# Editing a nanobody against a KCTD21-like protein

The target is the BTB/POZ domain-containing protein KCTD21-like from Ptychodera flava.

Target sequence: MEQKMKTTVGDMVRLDVGGKMYTTSLTTLTRYPDSMLGAMFSGRVPVLTDNNGTYLIDRDGELFRYVLNFLRTSQLCLPEEFIDYGLLICGADFYQLDALKEDVIQTLKYVKAEHKRQLLETTLTK

Starting nanobody, numbered sequentially rather than by an antibody scheme: QVQLVESGGGLVQAGGSLRLSCAASRSISSFYQIGWYRQAPGKQRELVADISYDGSAEYADSVKGRFTIARDNAKNTAYLQMNSLKPEDTAVYYCNADTFSGVPDDLWGQGTQVTVSS

Computed backbone of the complex, before any changes:
Amino acid sequence: MEQKMKTTVGDMVRLDVGGKMYTTSLTTLTRYPDSMLGAMFSGRVPVLTDNNGTYLIDRDGELFRYVLNFLRTSQLCLPEEFIDYGLLICGADFYQLDALKEDVIQTLKYVKAEHKRQLLETTLTK
Amino acid sequence: QVQLVESGGGLVQAGGSLRLSCAASRSISSFYQIGWYRQAPGKQRELVADISYDGSAEYADSVKGRFTIARDNAKNTAYLQMNSLKPEDTAVYYCNADTFSGVPDDLWGQGTQVTVSS
């Protein structure tokens, strides 16, 4: 009874990504076994931790939210005003997440096609 | 401050050839896409050709088989080889580039005139 009331701490991982704190599961981090995160959290590569056991990743912390949510859902969900496609592509390369990179590129392709359509409409007006 | 500079325009007789160049002030390998639009007086600006970061090229139907786009990353230059030119190809040709940004980049050259006479 008492053990059913406790959360299994061994599955939860704290990350410090460029100063931004994240908490997620080991299952999420290893969902893509061939990724850098999959290798780190399956014990295949060395990892850095602080004195509190928080894992340190010296990368852009603000963009990591999109990487982590992709790991959670296998879907890329970006806000409508998203701008930093180049930075997110660099992030996907760093984490070796080919599926994420492909999704980001396809989204950007759509965005650029809409920019070109709007350009044509602007040149038609008055 | 990215700059695009076109060259190679001019007057040519129908059936002739011209090669347009677009020199960029930064590495063209960092562009999502670079290419050419054209605009004749009283007409809307239309895509002529572009080449994407992965080397894939797109052409307007009216120029397929006659025009070829290429890039030379070492020279930071995109080229448009225009063969079998027709009077209908007369226009100002503009170089355009897109970065990997989600907002429109508004990166245009000044334009170069191409005039094809009979």

Nothing here is measured; every structure and every effect on binding is a model's prediction.

## Round 1

The binder's Gln33 hydrogen-bonds to target Lys116, while Ser56 and Glu58 in CDR2 have no steady partners. Would you agree that Q33L/S56R/E58D makes a better predicted binder?

It does, and it becomes the working design. Leu33 gives up the bond and Arg56 grazes target Glu102. Framework Tyr37 now meets target Lys116 and, with binder Arg45, target Leu120; this added packing may explain the gain.

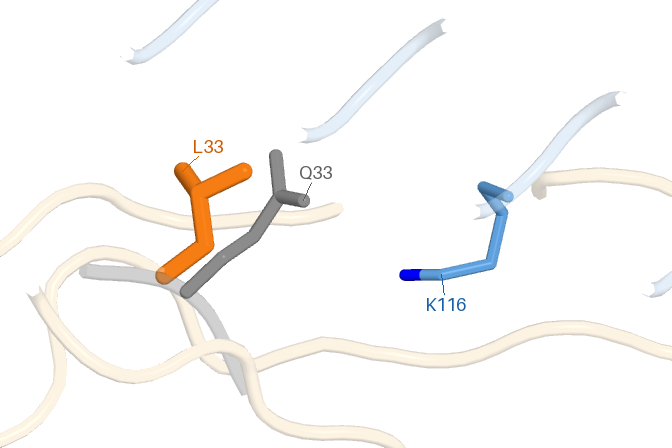
Q33L beside target Lys116, with the old side chain gray, the new one orange and the target blue. In every panel, a dashed line is a polar contact in that particular model; the text follows the consensus of the predictions, so the two can differ.

## Round 2

In CDR1, Tyr32 rests against target Leu108, Lys109 and Lys112, and CDR3's Ser101 makes a backbone hydrogen bond to that last lysine. Might Y32L/S101R weaken predicted binding?

Yes, it does. The binder shifts, Leu32 meets target Tyr85 and Leu108, and Arg101 finds no steady partner. Both positions release target Lys112, a plausible cost.

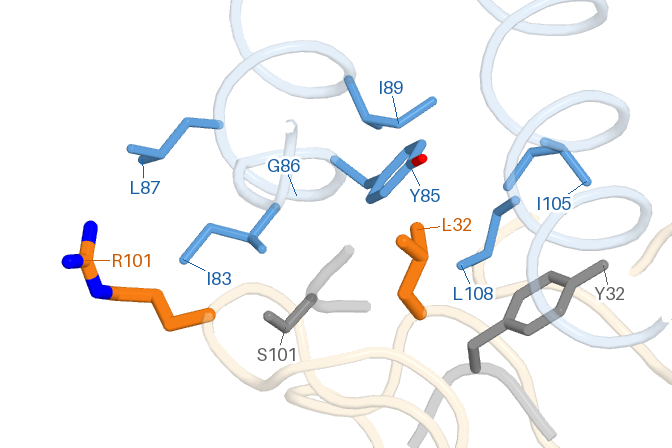
Y32L/S101R near target Tyr85, Ile89 and Leu108.

## Round 3

Binder Asp98 lies against target Lys112, Ser101's partner, and forms a salt bridge with target Lys116. Does D98I/S101A strengthen predicted binding?

No, it weakens greatly. Both Lys112 contacts survive, but uncharged Ile98 cannot form the bridge. The pose shifts and sheds packing elsewhere, which probably adds to the loss.

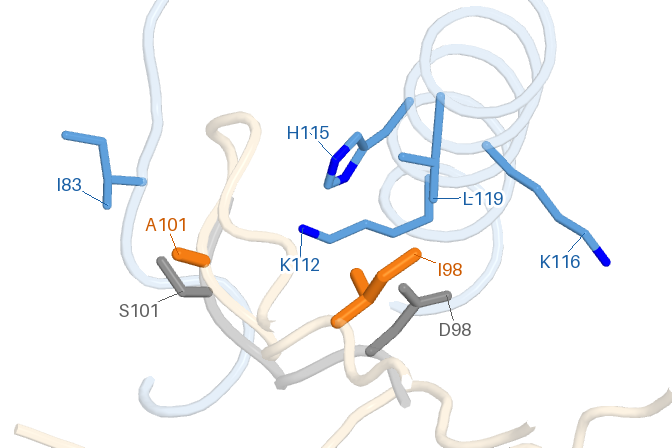
D98I/S101A near target Lys112 and Lys116.

## Round 4

Binder Tyr53 touches target Ile105, while Ser101 and Asp105 hold target Lys112, the aspartate through a salt bridge. Is it fair to expect better binding from Y53E/S101L/D105E?

No, the prediction is far worse. No reliable pose emerges, so contacts cannot explain why.

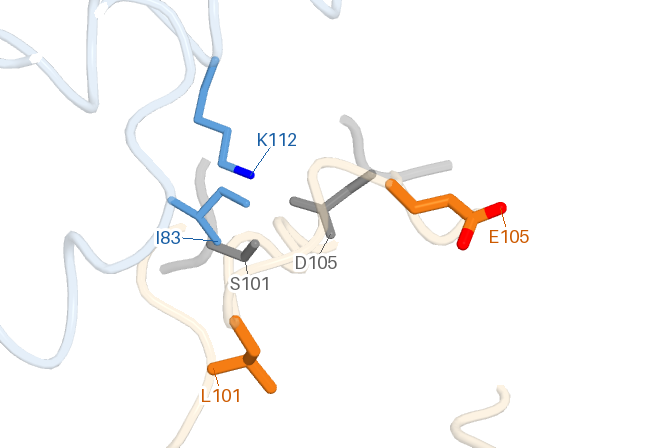
S101L/D105E laid onto the earlier pose, with target Ile83 and Lys112.

## Round 5

Binder Phe100 nestles against target Gly86, Ile89 and Leu108, bonding backbone to backbone with the glycine. Binder Tyr32 and Asp98 both touch target Lys112. Could Y32N/D98E/F100L make a weaker predicted binder?

Yes, far weaker, and its placement is uncertain. Removing two aromatic rings may leave too little hydrophobic contact.

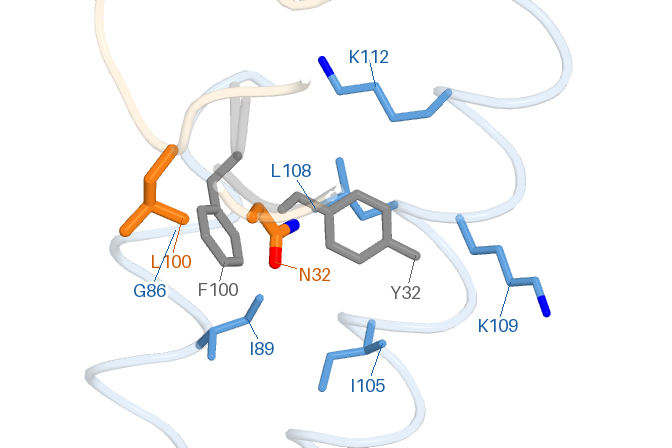
Y32N/F100L overlaid on the earlier pose, with target Ile89, Leu108 and Lys112.

## Round 6

T99Y/F100T replaces binder Thr99, backbone-bonded to target Lys112, and the ring against target Ile89 and Leu108. Does stronger predicted binding result?

No, it falls sharply, with no dependable pose. Small, polar threonine is probably a poor substitute on that hydrophobic patch, though bulky Tyr99 could also matter.

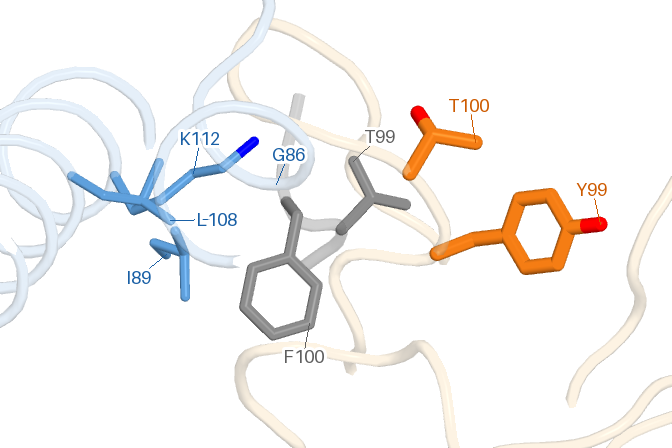
T99Y/F100T laid onto the earlier pose, with target Ile89, Leu108 and Lys112.

## Round 7

Binder Ser101 and Val103 both make backbone bonds to target Lys112, and the valine touches target Ile83. Would you agree that S101W/V103Q improves predicted binding?

It comes out worse. Both bonds persist and Trp101 takes over the Ile83 contact, but binder Phe100 loses its bond to target Gly86. The large tryptophan may distort the loop.

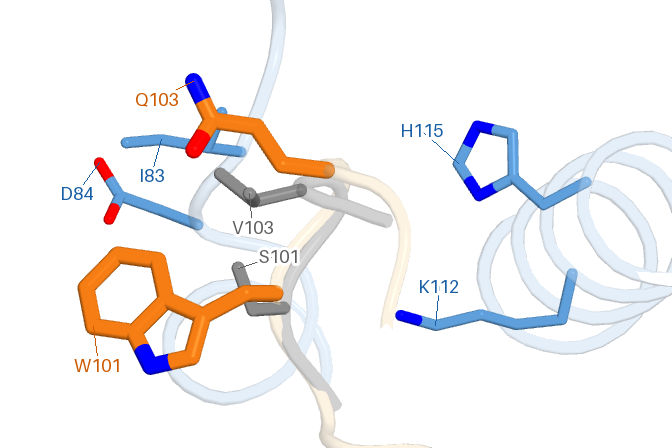
S101W/V103Q near target Ile83 and Lys112.

## Round 8

Binder Asp98 and Asp105 pair with target Lys116 and Lys112, respectively. Might D98G/D105K weaken predicted binding?

Yes, severely, and the model cannot place the binder with confidence. Removing two acids and adding a positive charge near these lysines probably turns attraction into repulsion.

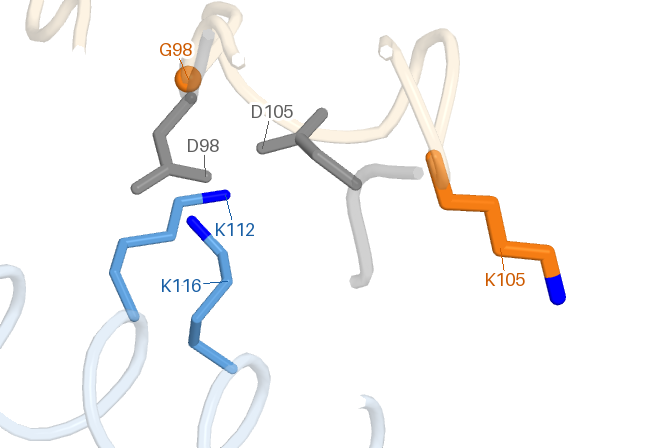
D98G/D105K overlaid on the earlier pose, with target Lys112 and Lys116.

## Round 9

Y32L/V103A shrinks the binder side chain covering target Leu108, Lys109 and Lys112, and the one touching target Ile83. Does it bring stronger predicted binding?

Yes, and both edits join the working design. Leu32 still touches target Leu108 and Lys109, and Ala103 keeps the backbone bond to target Lys112. Contacts are only lost, so they do not explain the gain. The result hints that S101R was the trouble in round 2.

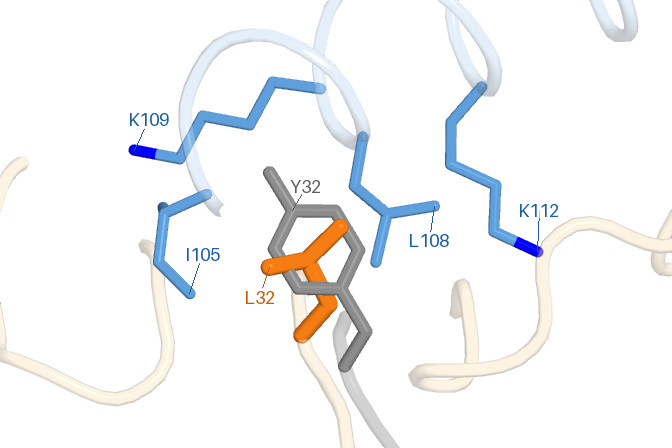
Y32L near target Leu108, Lys109 and Lys112.

## Round 10

Binder Gly102 bonds backbone to backbone with target Ile83, beside Ser101's bond to target Lys112. Is it fair to call S101V/G102F a better predicted binder?

No, it is far worse. Val101 keeps its bond and Phe102 reaches target Ile83, Tyr85 and Val111, but the backbone bonds to target Ile83 and Gly86 disappear. The loop may need glycine's flexibility.

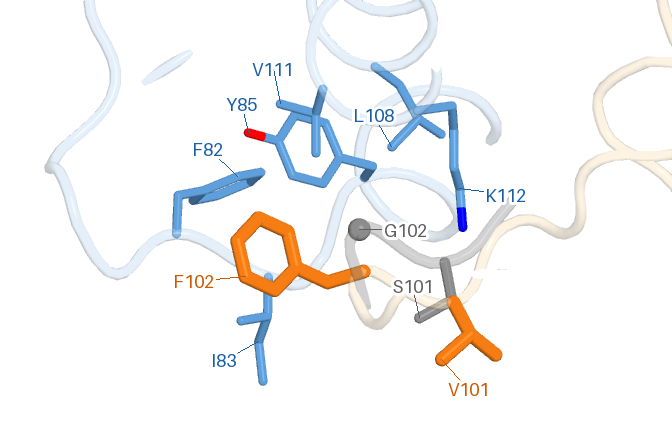
S101V/G102F near target Ile83, Tyr85 and Val111.

## Round 11

Binder Phe100 covers the patch around target Ile89, Ser101 bonds to target Lys112, and Pro104 leans on target His115. Could F100E/S101K/P104T weaken predicted binding?

Yes, greatly. The pose shifts, and although Thr104 retains the histidine contact, Glu100 and Lys101 only brush the target. A charged glutamate probably suits the hydrophobic patch poorly.

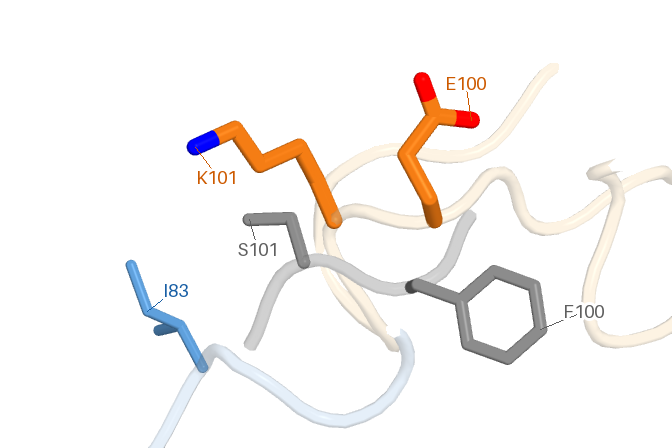
F100E/S101K near target Ile83, with the old binder laid onto the new pose.

## Round 12

Binder Arg56 now pairs with target Glu102 but lies near the like-charged Lys109. R56G/F100M/S101H replaces it, along with the ring on target Ile89 and the serine bonded to target Lys112. Does predicted binding strengthen?

No, it is far weaker, in a different pose. Met100 touches only target Gly86, while Gly56 and His101 make no lasting contact. Losing both ring and salt bridge may unseat the binder.

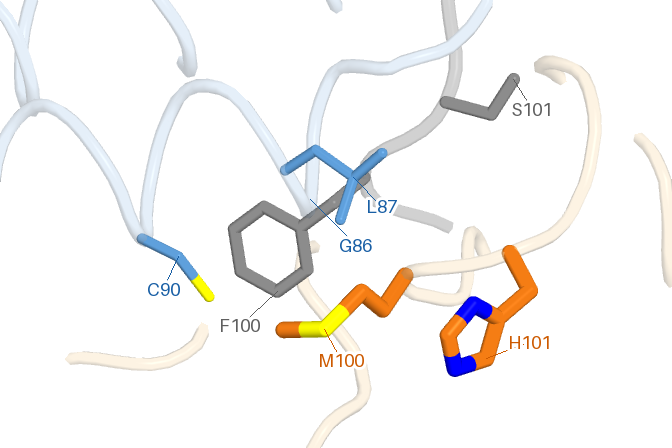
F100M/S101H near target Gly86, Leu87 and Cys90, with the old binder laid onto the new pose.

## Round 13

Binder Asp98 bridges to target Lys116, and Phe100 covers target Gly86, Ile89 and Leu108. Would you expect D98A/F100L to bind better?

The prediction is far worse, with no trustworthy pose. Leucine may not replace a flat ring, though the missing acid could equally be responsible.

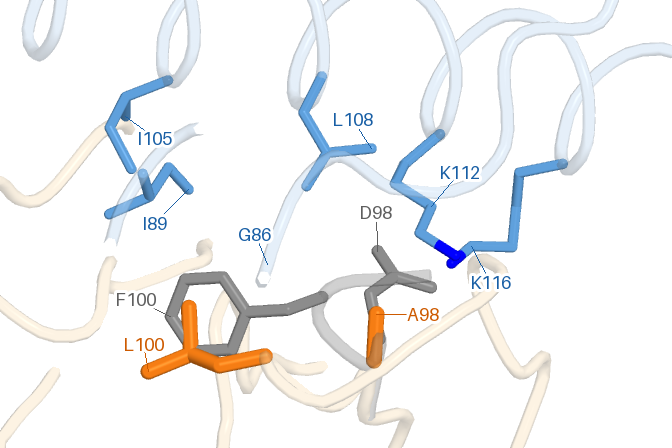
D98A/F100L laid onto the earlier pose, with target Ile89, Leu108 and Lys116.

## Round 14

Binder Leu32 touches target Leu108 and Lys109, and CDR2's Ser52 just reaches that lysine. Might L32F/S52I make a weaker predicted binder?

It is stronger, in fact, and becomes the working design. Phe32 spans target Ile105, Leu108, Lys109 and Lys112. Ile52 presses against target Lys109, which gains salt bridges to binder Asp50 and Asp58. Lysine has a greasy stem and a charged tip, and satisfying both probably helps.

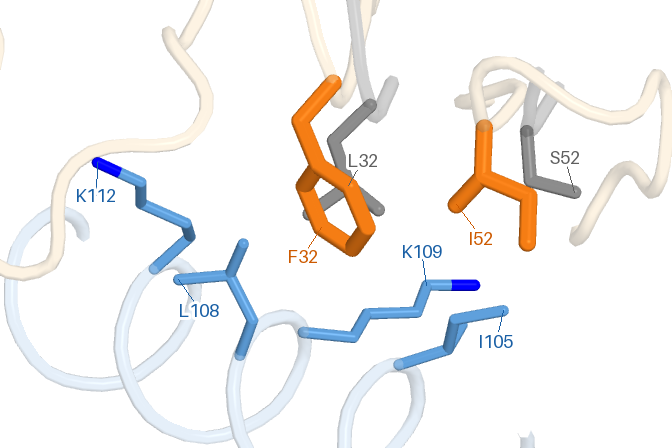
L32F/S52I near target Ile105, Leu108, Lys109 and Lys112.

## Round 15

Binder Asp98 still pairs with target Lys116, while Phe100 rests on target Gly86 and Ile89. Does D98N/F100G bring stronger predicted binding?

No, it weakens. Asn98 touches target Lys112 but loses the bridge. Gly100 bonds to the backbone of target Tyr85 and Gly86, apparently too little to offset lost packing here and elsewhere.

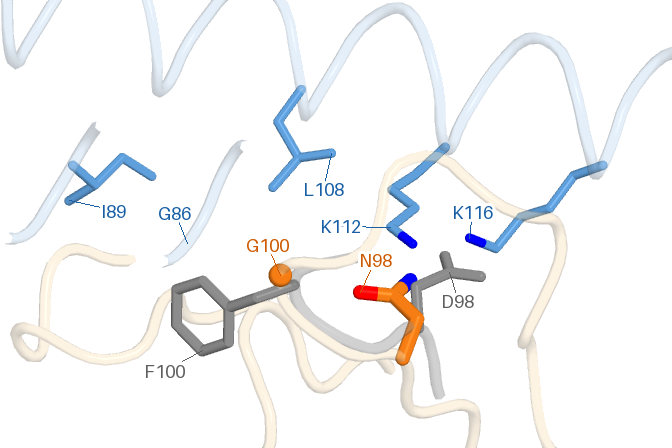
D98N/F100G near target Gly86, Ile89 and Lys116.

## Round 16

D98N/P104E alters the binder's acid paired with target Lys116 and its proline against target His115. Would you agree that predicted binding improves?

It is about equal, so the working design stays. Asn98 still touches target Lys112, and Glu104 the histidine. Binder Asp106 takes over the bridge to target Lys116, which may compensate.

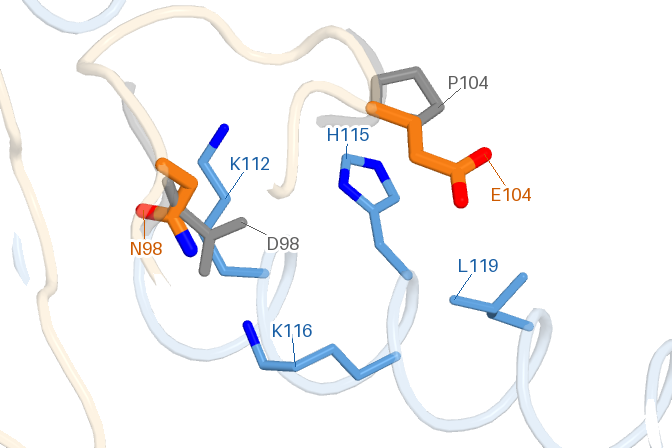
D98N/P104E near target Lys112, His115 and Lys116.

## What the target wants

The best design combines Y32F/Q33L/S52I/S56R/E58D/V103A and is predicted to bind far better than the start.

Final sequence: QVQLVESGGGLVQAGGSLRLSCAASRSISSFFLIGWYRQAPGKQRELVADIIYDGRADYADSVKGRFTIARDNAKNTAYLQMNSLKPEDTAVYYCNADTFSGAPDDLWGQGTQVTVSS

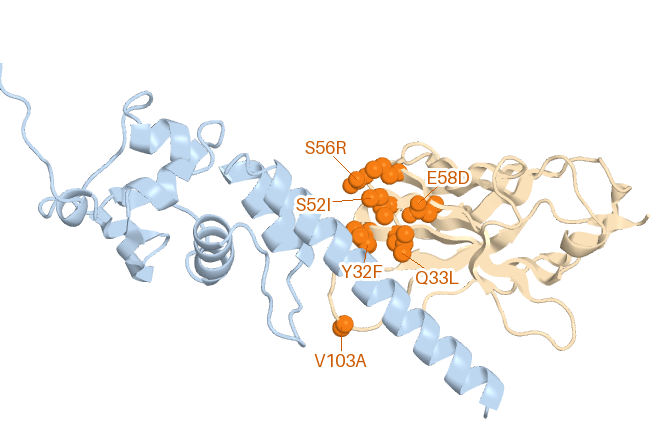
The final complex, with the target pale blue, the binder pale orange and changed side chains as orange spheres.

The predictions favor surrounding the target's helical lysines with acids: binder Asp50 and Asp58 for Lys109, Asp105 for Lys112, and Asp98 or a nearby substitute for Lys116. They also favor hydrophobic side chains at binder positions 32 and 52, best seen as phenylalanine with isoleucine. At the edges, binder Arg56 pairs with target Glu102, and framework Tyr37, Arg45 and Trp108 cover target Leu120.

In CDR3, the predictions favor aromatic Phe100 followed by small Ser101, Gly102 and Ala103, which make backbone bonds to target Lys112 and Ile83. Every variant replacing binder residue 100, 101 or 102 fares worse, although no edit is tested alone. They argue against removing that ring, crowding the loop, or leaving the target's lysines without acidic partners.